The target is an FkbM family methyltransferase from Eubacteriales.

Target sequence: MCDDGEIVVPVATIDEIVEKENPKVTMIKMDIEGSELEALKGAKKTIQRNKPKLAICIYHKPEDMLEIPLYIKSLVPEYKLYVRHHSNSNVETVLYAVRP

Starting nanobody, numbered sequentially along the chain: QVQLQESGGGLVQAGGSLRLSCAASGSISSFDEMGWYRQAPGKQRELVAVIRGGRTRYADSVKGRFTISRDNAKNTVYLQMDSLRPEDTAVYYCNAIREGFITMEYWGQGTQVTVSS

Structure prediction before any mutation:
Amino acid sequence: MCDDGEIVVPVATIDEIVEKENPKVTMIKMDIEGSELEALKGAKKTIQRNKPKLAICIYHKPEDMLEIPLYIKSLVPEYKLYVRHHSNSNVETVLYAVRP
Amino acid sequence: QVQLQESGGGLVQAGGSLRLSCAASGSISSFDEMGWYRQAPGKQRELVAVIRGGRTRYADSVKGRFTISRDNAKNTVYLQMDSLRPEDTAVYYCNAIREGFITMEYWGQGTQVTVSS
Repeated sequence: MCDDGEIVVPVATIDEIVEKENPKVTMIKMDIEGSELEALKGAKKTIQRNKPKLAICIYHKPEDMLEIPLYIKSLVPEYKLYVRHHSNSNVETVLYAVRP
Repeated sequence: QVQLQESGGGLVQAGGSLRLSCAASGSISSFDEMGWYRQAPGKQRELVAVIRGGRTRYADSVKGRFTISRDNAKNTVYLQMDSLRPEDTAVYYCNAIREGFITMEYWGQGTQVTVSS
């Protein structure tokens, strides 16, 4: 623990960032070492409203291969989902979501 | 809050020139891409020009006549429009994109350009 006395600064959710700046969100990328599902939950309103393209790493936790696609489809049922392994990197599985 | 403000539109004769400016406020230094789009009445908005990392791209209909440039110190993008034609008549919109784990897109309110015969 490298902290300076137990002060924990909360990371702002995507929904909080978007509310403050009011942009149109066109893409969300996540490679955050197994925190992807929690971060997606903090982006619920943004995903439902803007329906951005998503690129989410799903190889950090075994359950992510199932839970992340299910959550994303629950937010935007019309998303078309793709899974890719990138040939020019370490074995890395990315879930892509796009609107038809 | 980021805001884009266009200026420099107006009425000009065919063959003339205009220079559009778009100043960005709020986030002084960091858009990955800025650009200009236009929309004529009854038509879809179309790309005119974009600048990204010093590289530029233009719609075929404006190549050789329009020049996009950017002043990062002023957080401003410009469109120099030369040899204007009546078909260039449109509302011109500034666009800016900030990339990161979230890609955020911003639009200006637009400035009217009218090219008379």

All structures and outcomes here are computed predictions, without experimental confirmation.

## Design 1: R98N+G100L

In the binder's CDR3 loop, Arg98 forms a salt bridge with target Glu21, and Gly100 grazes target Lys29. For R98N+G100L, the model expects binding to fall, so the starting nanobody remains the current lead. No reliable pose emerges. Losing the charge pair may matter, but the two mutations cannot be separated.

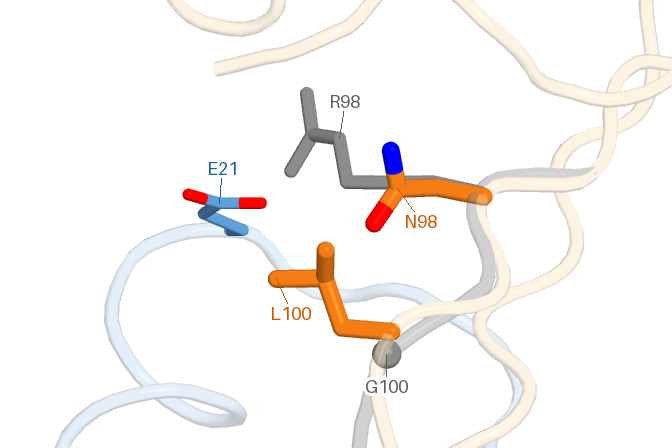
R98N+G100L laid onto the earlier pose near target Glu21, with old side chains gray, new ones orange and target residues blue. Only one of the repeated predictions is pictured each time, with dashes for its possible hydrogen bonds; the text follows the consensus of the predictions, so the two can differ.

## Design 2: Y106V

CDR3's Tyr106 hydrogen-bonds to target Glu21 and rests against target Pro23. Swapping in Y106V is predicted to leave a weaker binder than the lead. Its placement is uncertain, but valine is probably too short to replace a ring lying against proline.

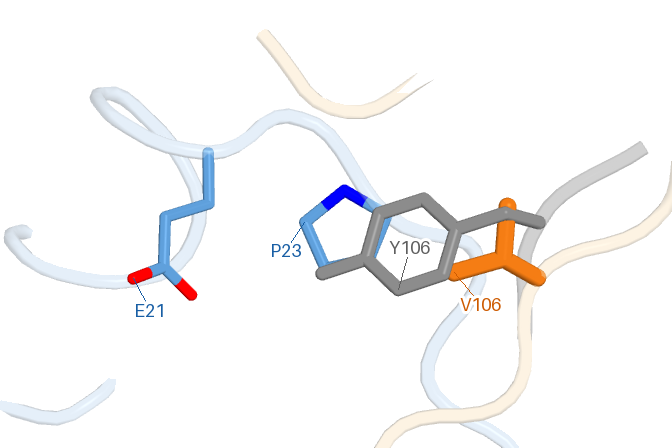
Y106V beside target Glu21 and Pro23.

## Design 3: R98H+G100W

This pair replaces the arginine bridging to target Glu21 and the glycine near target Lys29. The variant is modelled as binding less tightly than the lead. It finds no convincing pose. Mostly uncharged histidine may lose the bridge, and tryptophan may crowd the loop.

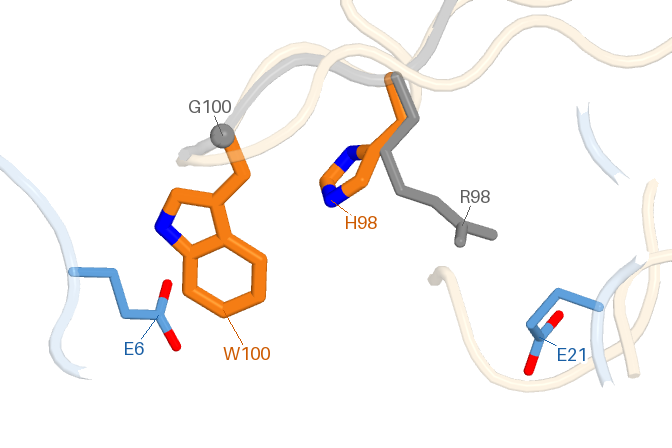
R98H+G100W with target Glu6 and Glu21.

## Design 4: F101Q

Consider F101Q, at a CDR3 position whose backbone hydrogen-bonds to that of target Lys29. Predicted binding stays about the same, and the lead is kept. Gln101 makes the same bond, suggesting that the aromatic ring is dispensable.

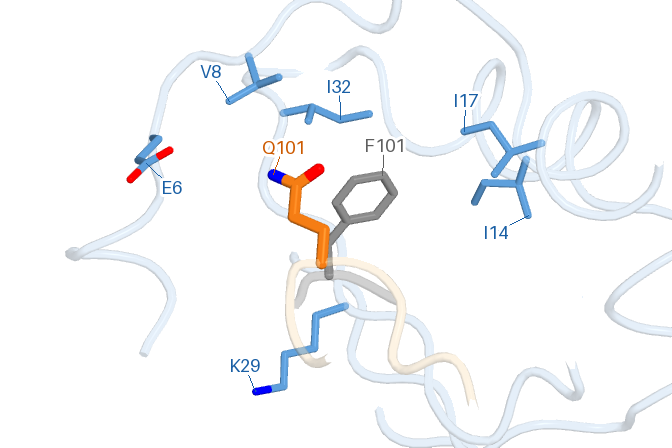
F101Q among target Val8, Ile14, Lys29 and Ile32.

## Design 5: G100R+F101I

Binder Gly100 only brushes target Lys29, while Phe101 bonds to its backbone. The G100R+F101I change hurts predicted binding relative to the lead. The model cannot settle on a pose; losing glycine's flexibility or adding a branched neighbor could distort the loop.

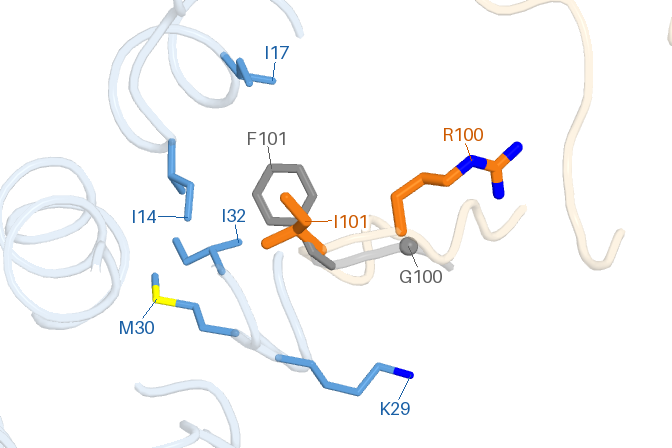
G100R+F101I near target Ile14, Lys29 and Ile32.

## Design 6: F101K+Y106R

Positive charges replace binder Phe101, which pairs with target Lys29, and binder Tyr106, which meets target Glu21 and Pro23. F101K+Y106R pushes expected binding far below the lead's. No dependable contacts can be read. Lysine may suit the nearby target isoleucines poorly, and arginine may be a poor substitute for tyrosine's ring.

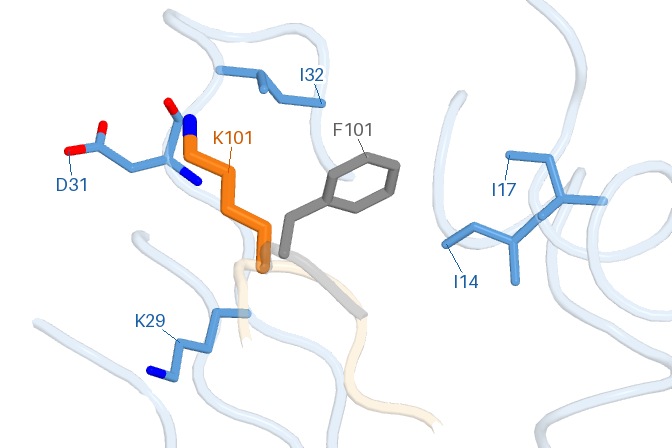
F101K laid onto the earlier pose near target Ile14, Ile17, Lys29 and Ile32.

## Design 7: R98K+T103K

Binder Arg98 pairs with target Glu21. CDR3's Thr103 makes backbone hydrogen bonds with target Thr26 and Met27 and leans on the latter. For R98K+T103K, the model expects binding to drop below the lead's. The pose is unresolved. Position 98 stays positive, so arginine's shape may matter, or lysine may fit badly at 103.

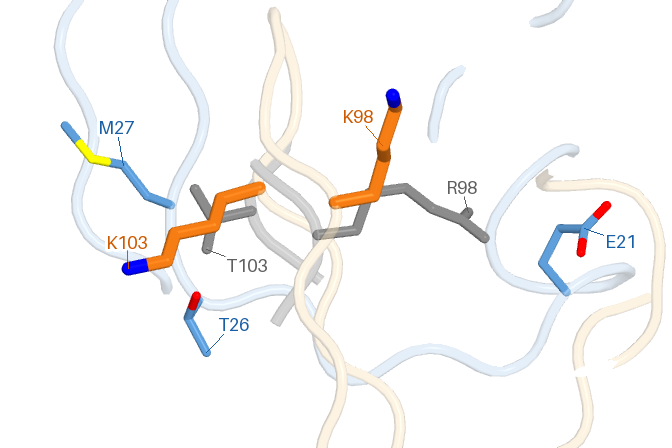
R98K+T103K with target Glu21, Thr26 and Met27.

## Design 8: I28E

Binder Ile28, in CDR1, has no lasting contact with the target. Swapping in I28E is predicted to give a stronger binder, which becomes the current lead. Glu28 has no steady partner either, so the contacts do not explain the gain.

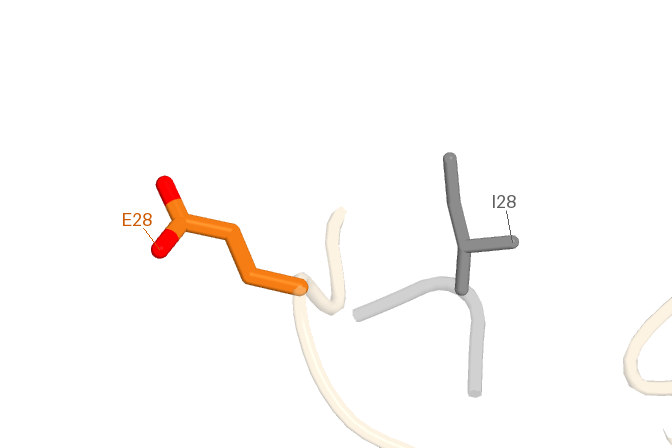
I28E, with the old binder laid onto the new pose and no target residue close enough to draw.

## Design 9: F101M+I102V

In this lead, binder Phe101 touches target Val8 and Ile14 besides bonding to Lys29; binder Ile102 also touches Ile14. The F101M+I102V variant is modelled as binding more tightly and takes over as lead, retaining I28E. Met101 keeps the backbone bond, and Val102 nestles against target Ile14 and Val25. A flexible side chain beside a smaller one may seat the loop better, though neither earns the credit alone.

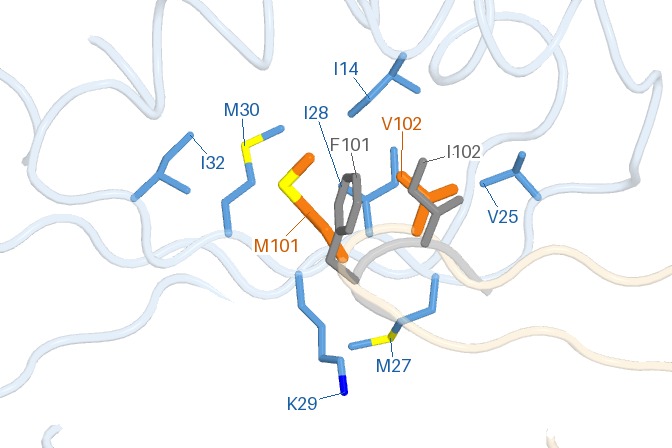
F101M+I102V with target Ile14, Val25 and Lys29.

## Design 10: M101L

Now take M101L, again at the backbone link to target Lys29. It badly hurts predicted binding compared with the lead. No trustworthy pose remains. Leucine's forked shape may fit poorly, although the tolerance of phenylalanine argues against bulk alone as the cause.

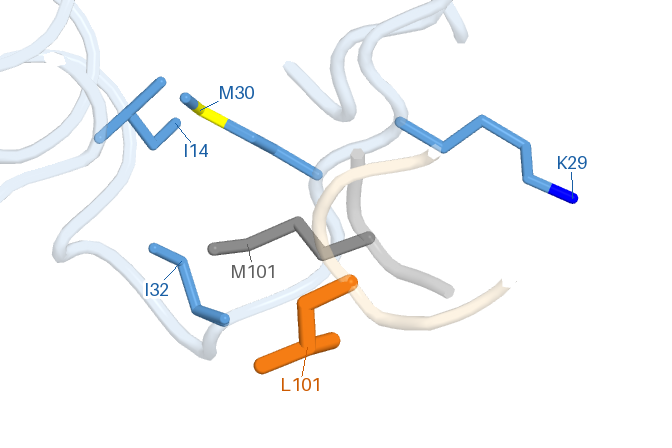
M101L laid onto the earlier pose near target Ile14, Lys29, Met30 and Ile32.

## Design 11: V102Y+Y106H

Binder Val102 sits against target Ile14 and Val25, and binder Tyr106 engages target Glu21 and Pro23. The V102Y+Y106H change sharply weakens the lead's computed binding. Tyr102 now touches target Ile14 and Ile28, while His106 keeps Pro23 but loses the hydrogen bond. Binder Glu105 also stops packing against target Thr26. Extra bulk at 102 may shift the loop, and the smaller ring at 106 may fall short of Glu21.

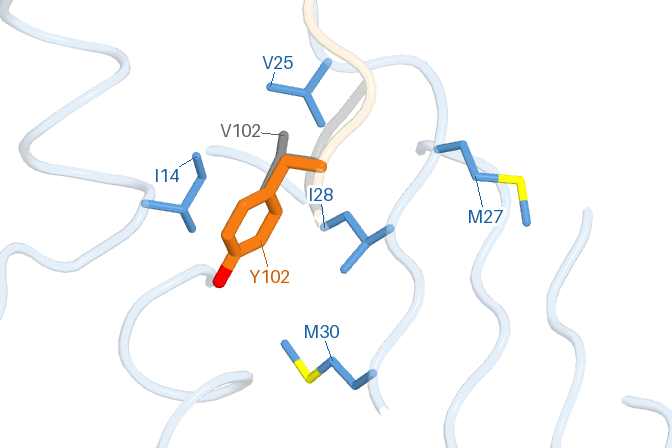
V102Y among target Ile14, Val25 and Ile28.

## Design 12: T103V+M104L

Binder Thr103 pairs with the backbone of target Thr26 and Met27, and its neighbor Met104 contacts target Pro23. T103V+M104L pushes predicted binding steeply downward from the lead. Both new residues keep their predecessors' contacts, but the salt bridge from binder Arg98 to target Glu21 disappears. Seemingly conservative mutations may thus disturb another part of the loop.

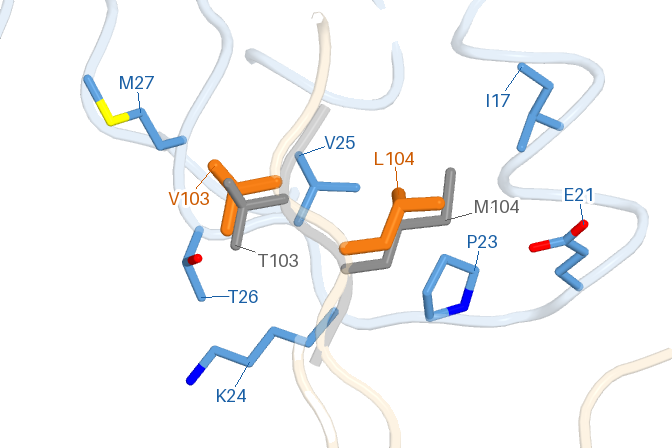
T103V+M104L with target Glu21, Pro23, Thr26 and Met27.

## Design 13: G100I

Binder Gly100 makes only glancing contact with target Lys29. For G100I, the model expects binding to fall far below the lead's. The complex has no clear arrangement. Every design replacing this glycine has lost ground, and this single mutation suggests that the loop needs its small size or backbone freedom.

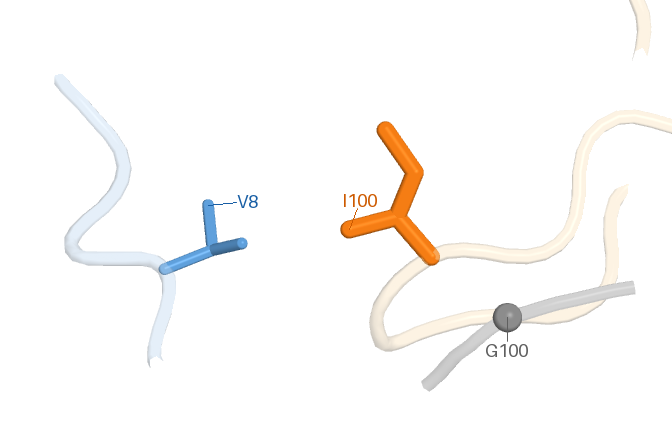
G100I beside target Val8.

## Design 14: V102W+Y106F

Binder Val102 contacts target Ile14 and Val25; binder Tyr106 contacts target Glu21 and Pro23. Swapping in V102W+Y106F is expected to leave a much weaker binder than the lead. It cannot be placed reliably. Tryptophan may overfill position 102, though losing the hydroxyl at 106 could also contribute.

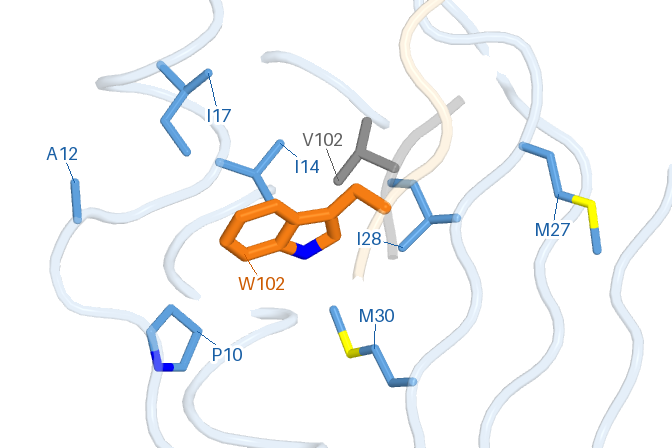
V102W among target Ile14, Ile17, Met27 and Ile28.

## Design 15: S29A+Y106W

CDR1's Ser29 has no persistent target contact, while binder Tyr106 bonds to target Glu21 and lies against Pro23. The S29A+Y106W variant is predicted to bind far more tightly and becomes the current lead. Ala29 still lacks a steady partner. Trp106 hydrogen-bonds to the backbone of Glu21 and covers both Glu21 and Pro23. The binder's framework residue Gln1 gains hydrogen bonds to the backbone of target Glu19 and Lys20 and touches Asn22. The broader ring plausibly helps, but an indirect effect of S29A cannot be excluded.

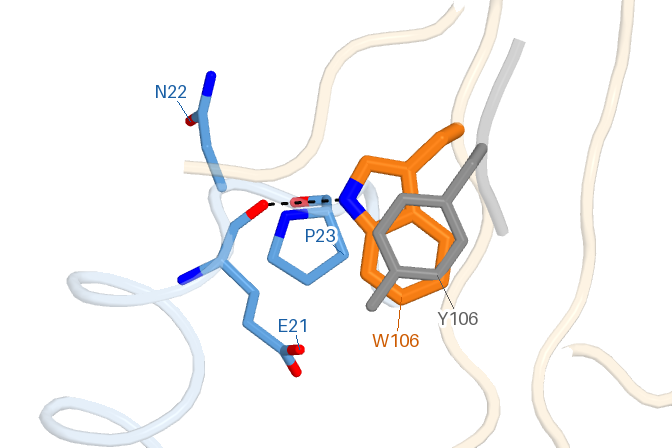
Y106W with target Glu21, Asn22 and Pro23.

## Design 16: T103I+W106L

Turn to T103I+W106L, which replaces the threonine paired with target Thr26 and Met27 and the tryptophan over target Glu21 and Pro23. It greatly hurts modelled binding, and the lead stands. No firm pose is found. Leucine lacks tryptophan's flat face and side-chain hydrogen-bond donor, and isoleucine may unsettle the backbone pairing.

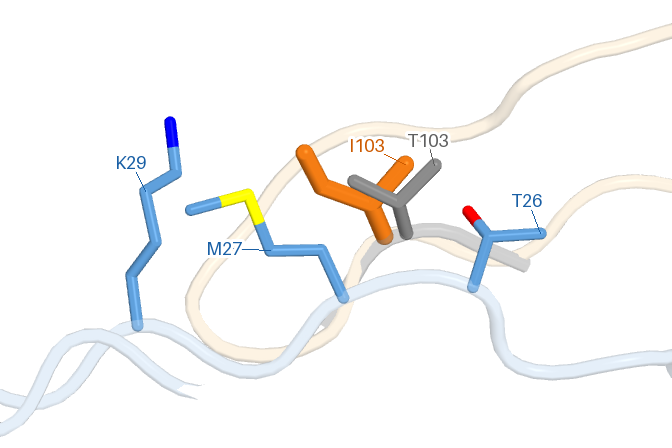
T103I near target Thr26, Met27 and Lys29.

## Design 17: S27R+M104E

CDR1's Ser27 skims target Glu21, and binder Met104 rests on target Ile17 and Pro23. The S27R+M104E change hurts predicted binding relative to the lead. Arg27 finds no stable contact. Glu104 keeps Pro23 but brings its negative charge close to Glu21. Binder Gln1 loses its bond to target Glu19, and binder Val2 and Trp106 no longer pack against Glu21. Charge repulsion is a likely cause, although M104E is not tested alone.

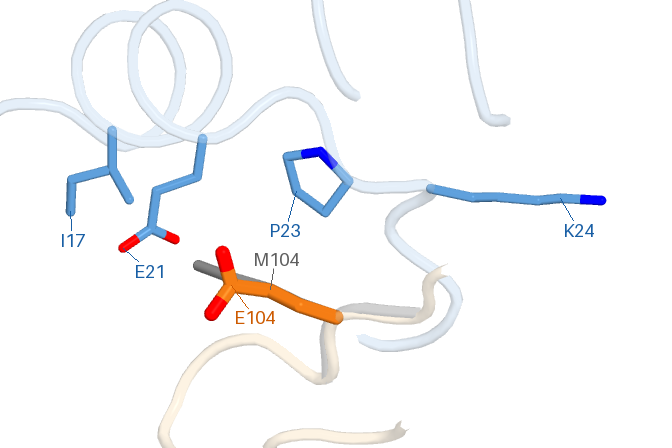
M104E with target Ile17, Glu21, Pro23 and Lys24.

## What the predictions favor

The overall best is design 15, carrying I28E+S29A+F101M+I102V+Y106W. Its interface is confidently modelled, and its predicted binding is far better than the starting nanobody's.

Final sequence: QVQLQESGGGLVQAGGSLRLSCAASGSEASFDEMGWYRQAPGKQRELVAVIRGGRTRYADSVKGRFTISRDNAKNTVYLQMDSLRPEDTAVYYCNAIREGMVTMEWWGQGTQVTVSS

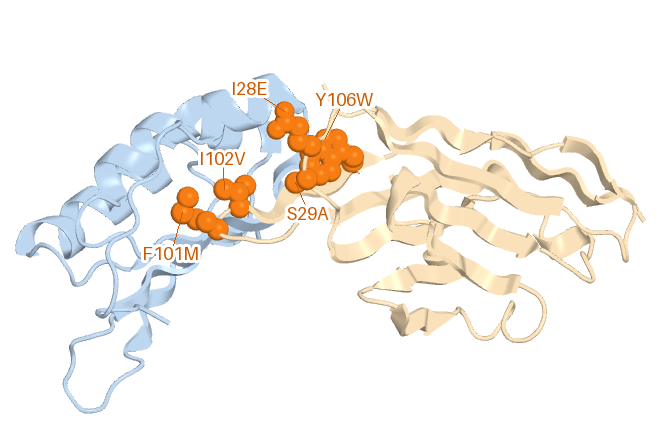
The whole final complex, with the target pale blue, the binder pale orange and side chains that differ from the start as orange spheres.

CDR3 carries most of the interface. Binder Met101, Thr103 and Glu105 pair their backbone with that of target Lys29, Met27, Thr26 and Lys24, while binder Gln1 and Val2 add contacts along target Glu19 to Asn22. CDR1's Glu28 and Ala29 have no evident contact role.

Along the binder's CDR3, the predictions favor arginine at 98 for target Glu21, glycine at 100, and methionine at 101, where phenylalanine and glutamine are also tolerated in the starting design. They favor a compact hydrophobic residue at 102 for target Ile14 and Val25, threonine at 103, and flexible, uncharged methionine at 104. At 106 they prefer a large aromatic that can hydrogen-bond, with tryptophan in the best design.

They argue most directly against isoleucine at 100, leucine at 101 and valine at 106. With less certainty, since these mutations come in pairs, they also advise against replacing Arg98 or Thr103, putting bulky rings at 102, or placing a negative charge at 104 beside target Glu21.